A tryptophan is the most distinctive residue of this site: a broad aromatic surface that a binder can cover with greasy side chains, set among leucines, threonines and charged groups. It belongs to our target, the CdiI immunity protein domain-containing protein. CdiI proteins protect bacteria from the toxins used in contact-dependent growth inhibition. Every structure and every outcome discussed here comes from a structure prediction model, not from an experiment.

Target sequence: MRHTLTDLARCLWGDEYGPTPACDAPWQHEESYFTELLTFAGPDEILAMLRTLCPHVVDGYLPVWVRNLAHRLLLLQCPDDPALLREAANSLYSHGPDWDDIAEELTGRADALEA

The binder is a small protein of 65 residues that meets the target through its first and third helices. It is our first template.

Starting binder sequence: MIKELKKKAKSIFKKFRRADSKESRKEVKKEAYKVIDEIEKSEDVDSVEGKILIAALEVIIELLS

Folding the sequences together gives this model.
């Protein structure tokens, strides 16, 4: 059963109630379908997923690769939104110091847009 | 051209879904690199849609690795 981007992500990686992986399919099958849905999702759909499943940037259940792709796609579609730039930067900071340079760049872009 | 590139990407998503051996995973990676190269040589390299397709295909390559 396939519904929304958020529903599939919740099935794959769970929320605060735990993961519910598909019984009959390898994770690749579900992740490939999820990747297709995410690729063609609009910005509102991506935001809804991120805010539902990662309401606290540090405490989210989505894998790093999912969060990174989601924010990358969101910023490609909405490149001049300071709030979205800051959300992406905060997510990158939560991954550890390897991403700090990129997070600082995004924060700087948001600062410039609000100046 | 973007319509055909989207169709190629969707085909790769389906093949990724079915890839269950080291050999088939390697073949899907090769096809993904090919489509990325095709987008990069087209005018769609500068479009939002082309950049989105590249980002997704790069993730698929990473997941297959």
């Amino acid at each position: 059963m396939r519904h929304t981007l958020t529903d599939l992500a919740r099935c794959l990686w769970g929320d605060e109630y735990g993961p519910t992986p598909a019984c009959d399919a390898p994770w690749q099958h579900e992740e490939s379908y999820f990747t297709e849905l995410l690729t063609f999702a609009g910005p509102d759909e991506i935001l809804a997923m991120l805010r539902t499943l990662c309401p606290h940037v540090v405490d989210g259940y989505l894998p790093v690769w999912v969060r990174n792709l989601a924010h990358r796609l969101l910023l490609l579609q909405c490149p001049d939104d300071p709030a979205l730039l800051r959300e992406a930067a905060n997510s990158l900071y939560s991954h550890g110091p390897d991403w700090d340079d990129i997070a600082e760049e995004l924060t700087g872009r948001a600062d410039a847009l609000e100046a | 051209m973007i319509k055909e590139l989207k169709k190629k990407a969707k085909s790769i998503f389906k093949k990724f879904r079915r890839a269950d051996s080291k050999e088939s995973r390697k073949e899907v990676k090769k096809e993904a690199y090919k489509v990325i190269d095709e987008i990069e040589k087209s005018e769609d390299v500068d479009s939002v849609e082309g950049k989105i397709l590249i980002a997704a295909l790069e993730v698929i390559i990473e997941l297959l690795s």

The tryptophan is target W65. Binder V59 and L63 rest against it, and V59 also reaches target L69. Further along, target F40 receives binder K10, F13 and L53, while binder I52 settles among target T39, L73, L76 and Q77. Charge matters too: the target offers acidic E30, E31 and E36, and basic R72. In the starting model, binder R17 forms a salt bridge with target E36, and binder E58 forms one with target R72. Each trial below changes one or two binder residues and is compared with the template of that moment.

Trial 1 is the mutation A56Y, in helix 3 of the binder. The predicted effect is strongly negative. In the template, the small A56 sits against target T39. With tyrosine there, the model no longer settles on a bound arrangement it trusts, so no new contacts can be read. A likely reason is size: tyrosine is far bulkier than alanine, and this spot may not have room for it. The template stays as it is.

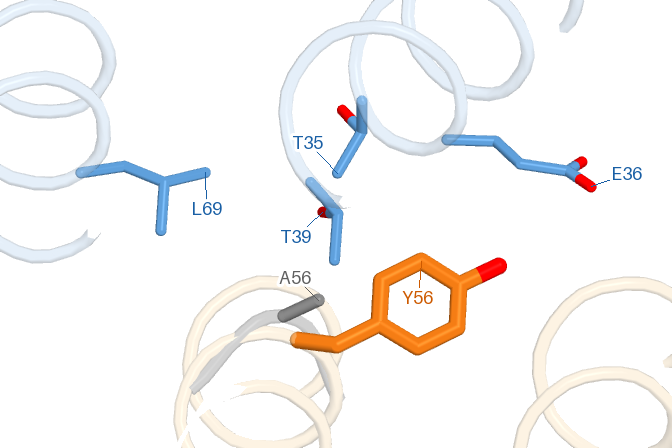
Close-up of A56Y, with the old side chain in gray, the new one in orange and target residues T35, E36, T39 and L69 in blue. In every panel, a dashed line is a polar contact in that particular model; the text goes by what most predictions agree on, which may be fewer bonds.

Trial 2 combines F13N in helix 1 with V48F in helix 3, and its predicted effect is strongly negative. Before the change, F13 lies against target E36, T39 and F40, while V48 only grazes L76 and Q77. Afterward the model gives no reliable placement for either residue. Asparagine is polar and smaller than phenylalanine, so it probably covers F40 less well, but V48F changes at the same time and the two cannot be separated. The template is unchanged.

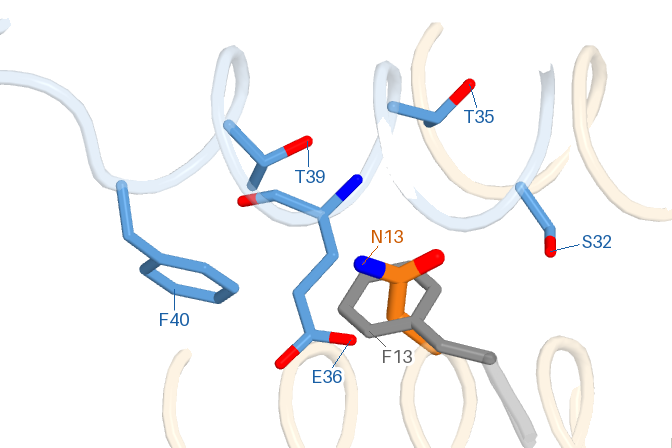
Close-up of F13N, with target residues S32, T35, E36, T39 and F40.

In trial 3 the mutation is A55Q, on helix 3. The predicted effect is negative, though less severe than in the first two trials. A55 rests on target R72 in the template, and Q55 instead makes a hydrogen bond to that same arginine. On paper this looks like a gain. Yet two salt bridges vanish from the model, binder R17 with target E36 and binder E58 with target R72, and their loss may outweigh the new hydrogen bond. A55 therefore remains in the template.

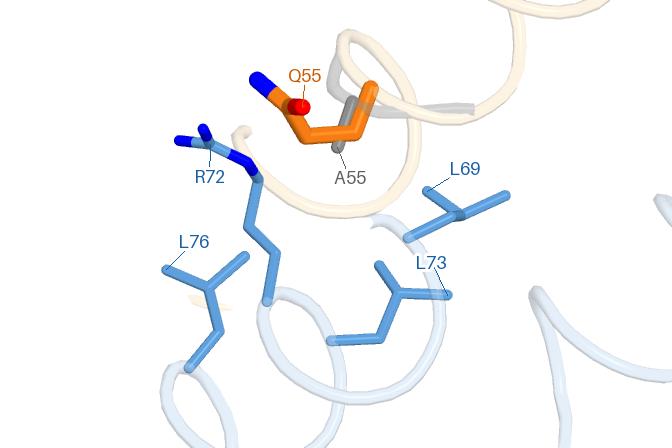
Close-up of A55Q, with target residues L69, R72, L73 and L76.

Trial 4 tests V48T, also on helix 3, and the predicted effect is neutral. V48 makes slight contact with target L76 and Q77, whereas T48 sits more firmly against Q77. The two side chains are similar in size, which may be why so little changes. The salt bridge between binder R17 and target E36 disappears here as well, without a visible penalty, so that bridge alone does not seem decisive. The mutation is not carried forward.

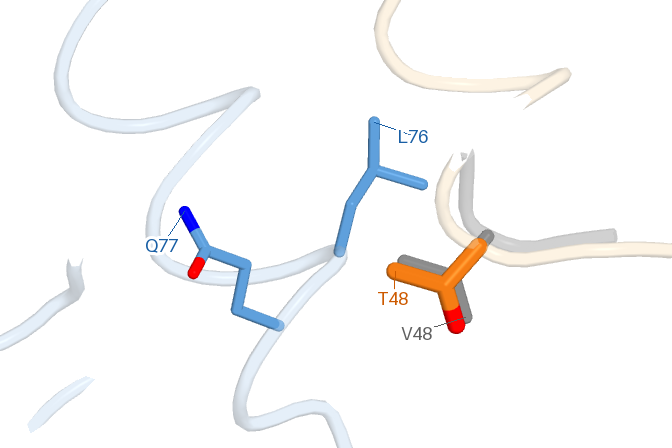
Close-up of V48T, with target residues L76 and Q77.

Trial 5 pairs A56L with E58I. Here the predicted effect is strongly negative. The template has A56 against target T39 and E58 in a salt bridge with target R72, and the model finds no dependable position for the replacements. Leucine is bulkier than alanine, and isoleucine has no charge to offer an arginine, so either change could plausibly hurt. The trial does not tell us which one does. The template keeps both original residues.

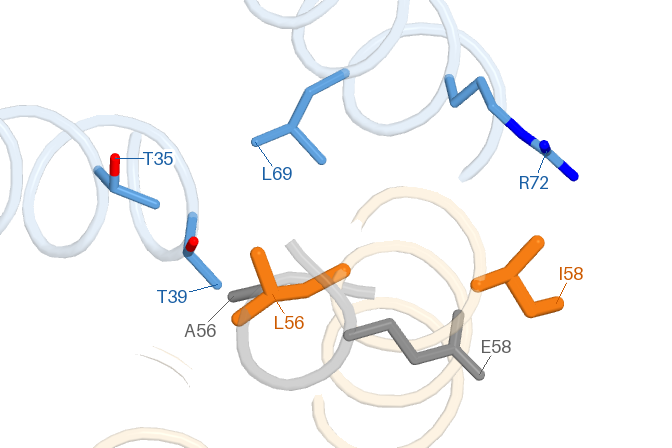
Close-up of A56L and E58I, with target residues T35, T39, L69 and R72.

Trial 6 is F16A, a large aromatic cut down to a methyl group on helix 1. The predicted effect is positive. F16 lies against target S32 in the template, while A16 makes only faint contact with H29 and S32. The improvement must therefore come from something other than contacts at this position. Elsewhere, binder R17 moves its salt bridge from target E36 to E30, and binder I60 now reaches S32. Perhaps removing the bulky ring lets these neighbors settle better. F16A is carried forward, and the template now contains A16.

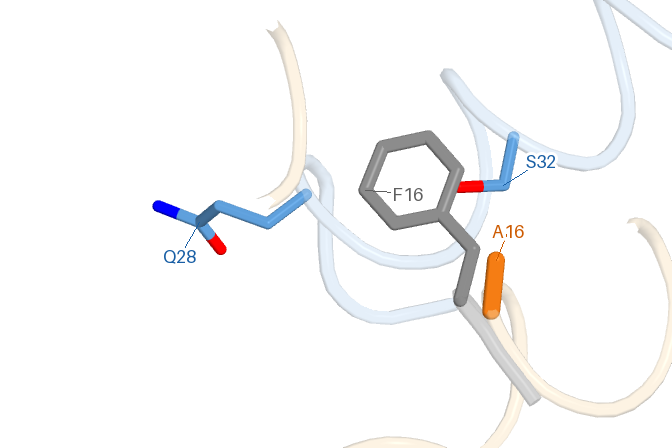
Close-up of F16A, with target residues Q28 and S32.

Trial 7 joins K6R on helix 1 with I60A on helix 3, and the predicted effect is strongly negative. R6 keeps the positive charge of K6 and still lies against target F40. The clear difference is at position 60, where isoleucine covers target S32 and T35 but alanine holds no lasting contact with the target. Loss of that greasy surface is the likelier cause, although the two mutations are tested together. Neither enters the template.

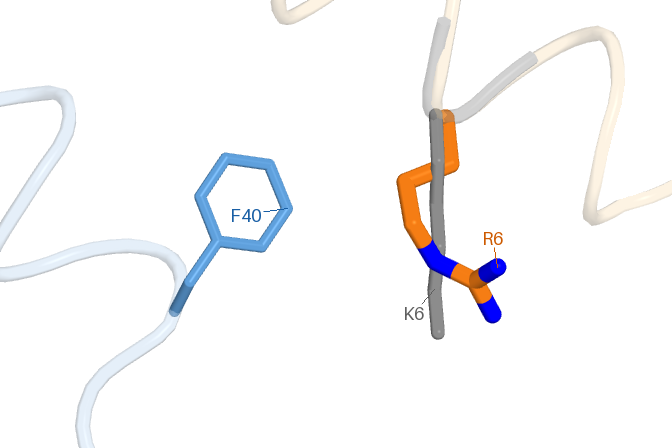
Close-up of K6R, with target residue F40.

In trial 8 the mutations are L53K and L63M, both on helix 3. The predicted effect is strongly negative. M63 touches the same target residues as L63 did, E31 and W65. L53, by contrast, sits on target F40, and K53 finds no stable partner. A charged lysine is a poor substitute for a greasy leucine beside an aromatic ring, so suspicion falls on L53K, without proof from this pair. The template stays put.

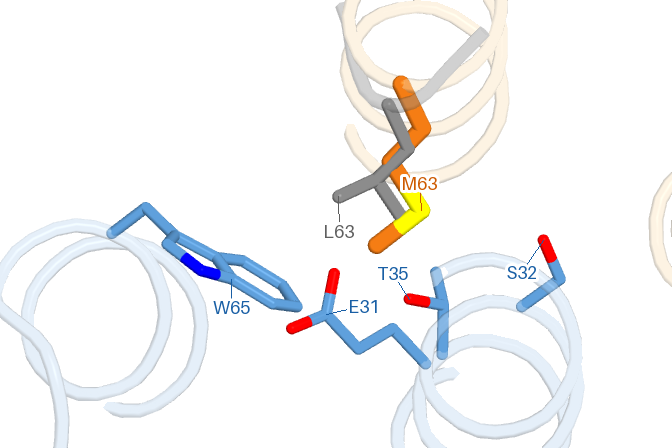
Close-up of L63M, with target residues E31, S32, T35 and W65.

Trial 9 is R17H, and the predicted effect is negative. In the template, R17 forms its salt bridge with target E30, lies beside H29 and Y33, and makes a hydrogen bond to H29 through its own backbone. H17 takes up a different set of partners: it hydrogen-bonds to E31 and T35 and rests against E31, S32 and W65. Other contacts shift as well. Binder F13 leaves target F40 for T35, A55 loses R72, and I60 loses S32, while K10 gains E36. Histidine carries a weaker positive charge than arginine, which may make it a poorer partner for this acidic patch. R17 is retained.

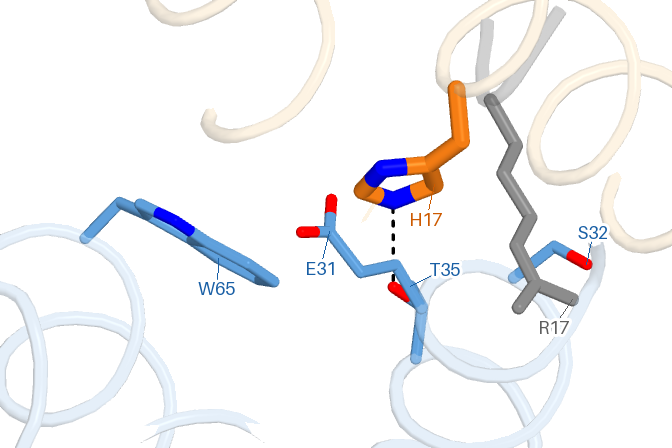
Close-up of R17H, with the old binder laid onto the new pose and target residues E31, S32, T35 and W65.

Trial 10 brings L5F on helix 1 together with A56G on helix 3. The predicted effect is positive. Neither L5 nor F5 has a steady contact with the target. At position 56, alanine's contact with target T39 gives way to a light touch on T35 and T39, and binder K6 loosens its hold on F40. Contacts thus shrink while the prediction improves, and they do not explain why. Nor can the gain be assigned to one mutation. Both are carried forward, so the template now holds F5, A16 and G56.

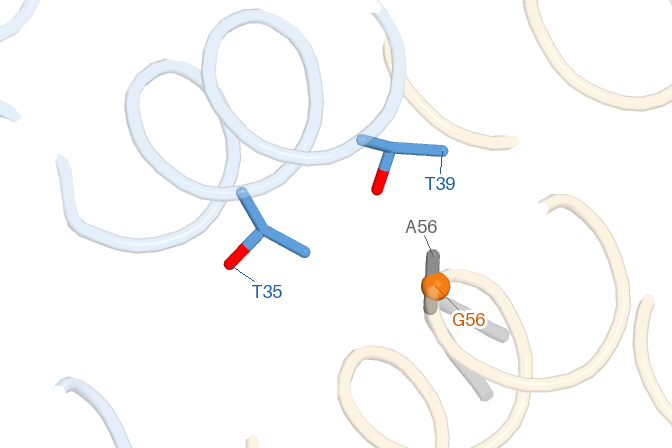
Close-up of A56G, with target residues T35 and T39.

Trial 11 makes K6E and L53F together, with a neutral predicted effect. E6 rests against target F40, which K6 only brushes, and F53 covers F40 just as L53 does. Leucine and phenylalanine are both hydrophobic, so it is reasonable that either can serve beside this ring. The template does not change.

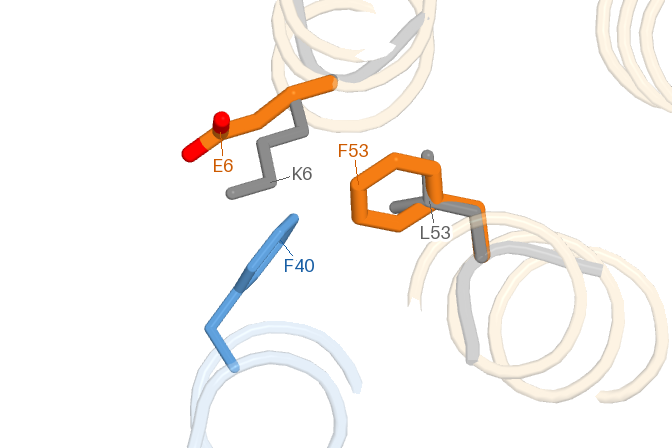
Close-up of L53F and K6E, with target residue F40.

For trial 12 the mutations are R18K and V59Q, and the predicted effect is neutral. K18 gains a slight touch on target H29 where R18 has no steady contact, and it keeps the positive charge. Q59 is polar, yet it stays against the same three target residues as V59: T35, W65 and L69. That preserved contact may be why the change is tolerated. Neither mutation is adopted.

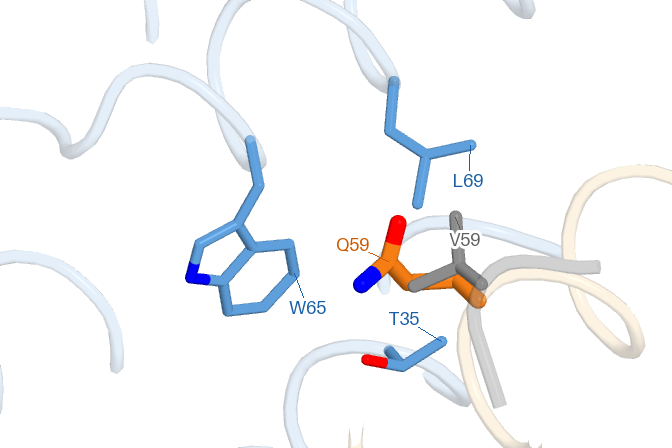
Close-up of V59Q, with target residues T35, W65 and L69.

Trial 13 sets V59Q beside K51Q. Once more the predicted effect is neutral. Q51 loses lysine's charge but still lies against target L76, and Q59 again covers T35, W65 and L69. The charge at position 51 appears unimportant, which fits a greasy partner such as leucine. The template is kept.

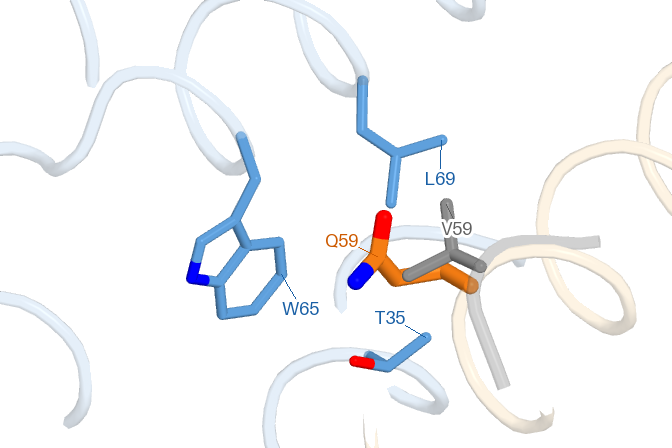
Close-up of V59Q, with target residues T35, W65 and L69.

Trial 14 tests K6R alone, and the predicted effect is neutral. R6 rests more fully on target F40 than K6 does, with the same charge, and the extra contact brings no visible benefit. This also makes K6R a less likely culprit in trial 7, although the template has changed since then. K6 stays.

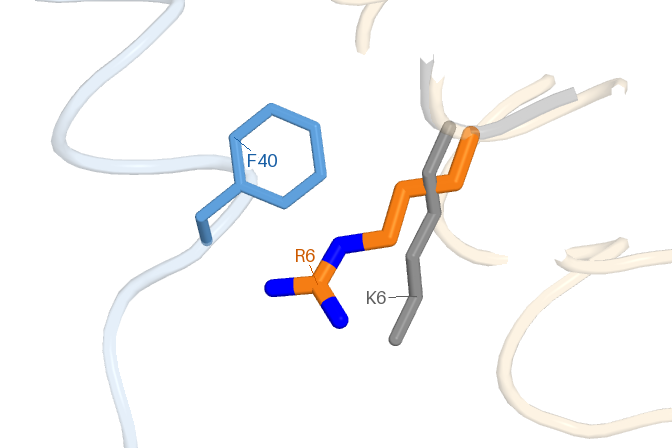
Close-up of K6R, with target residue F40.

Trial 15 consists of A55V and E62D, with a neutral predicted effect. V55 keeps A55's contact with target R72 and adds L73, as a slightly larger hydrophobic side chain might. Position 62 has no steady contact with the target before or after, and its negative charge is preserved. The salt bridge between binder E58 and target R72 is lost, apparently at little cost. The template is not altered.

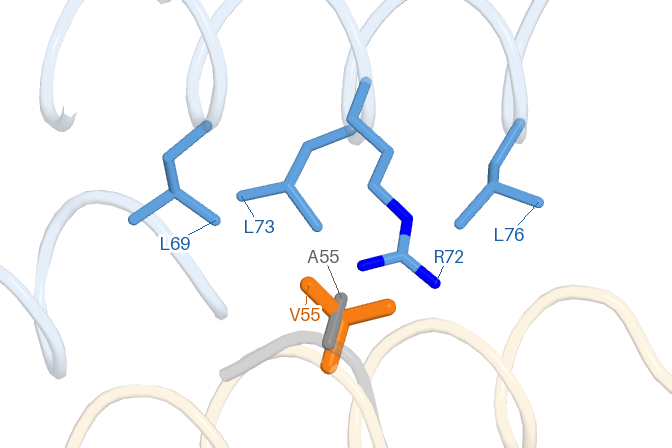
Close-up of A55V, with target residues L69, R72, L73 and L76.

Trial 16 combines K10T with V59E, and the predicted effect is neutral. K10 sits against target F40, while the shorter T10 makes only light contact with E36 and F40. E59 remains against T35, W65 and L69 despite its charge, which suggests that contact matters more here than the kind of side chain making it. Neither mutation is taken up.

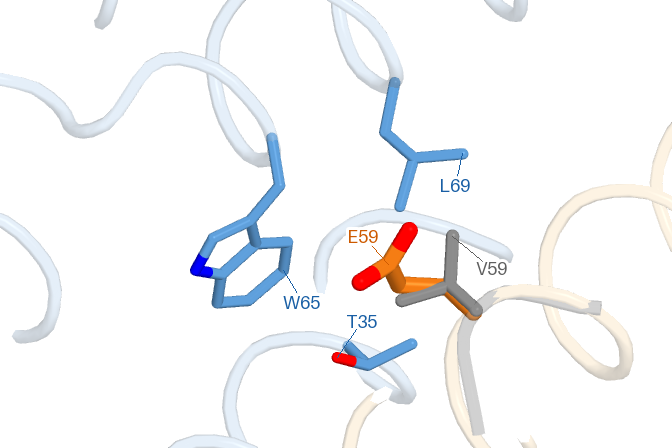
Close-up of V59E, with target residues T35, W65 and L69.

The best design is therefore the template from trial 10, which carries L5F, F16A and A56G. Its predicted improvement over the starting binder is large.

Best binder sequence: MIKEFKKKAKSIFKKARRADSKESRKEVKKEAYKVIDEIEKSEDVDSVEGKILIAGLEVIIELLS

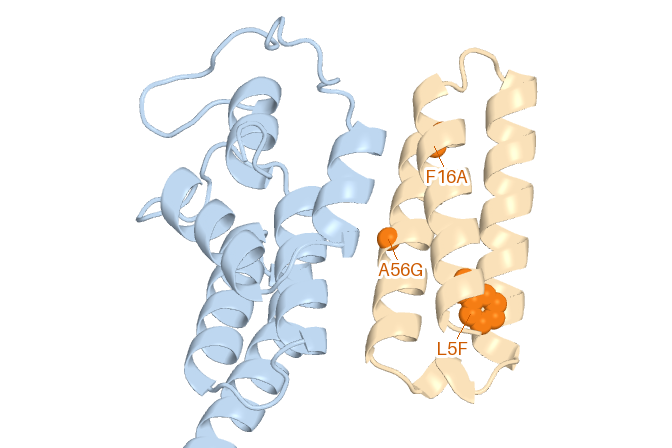
The whole final complex, with the target in pale blue, the binder in pale orange and the side chains that differ from the start shown as orange spheres.

What does this target want from a binder? The predictions favor a greasy core on helix 3. Position 53 should be hydrophobic, since leucine and phenylalanine both serve beside target F40, whereas lysine appears in a strongly negative pair. Isoleucine at 60, against S32 and T35, looks worth keeping, with the caution that its loss was only tested alongside K6R. At 63, leucine covers E31 and W65, and methionine keeps those contacts. On helix 1, phenylalanine at 13 is the prudent choice for F40, though its replacement was also tested only in a pair.

Small residues matter as well. Position 56 favors alanine or glycine, and tyrosine there is strongly negative by itself. Position 16 favors alanine over phenylalanine. At 55, alanine is safe and valine seems tolerated, but glutamine is predicted to hurt.

Among charged positions, arginine at 17 is preferred over histidine near the target's acidic residues, even though its exact salt-bridge partner can change. Glutamate at 58 suits R72, but that bridge can be lost without a clear penalty. Positions 6, 48, 51 and 59 look permissive for the milder changes tried. The broadest lesson is to avoid bulk where the helices sit close to the target and charge where a greasy side chain meets F40, and to remember that more contacts do not always mean a better predicted binder.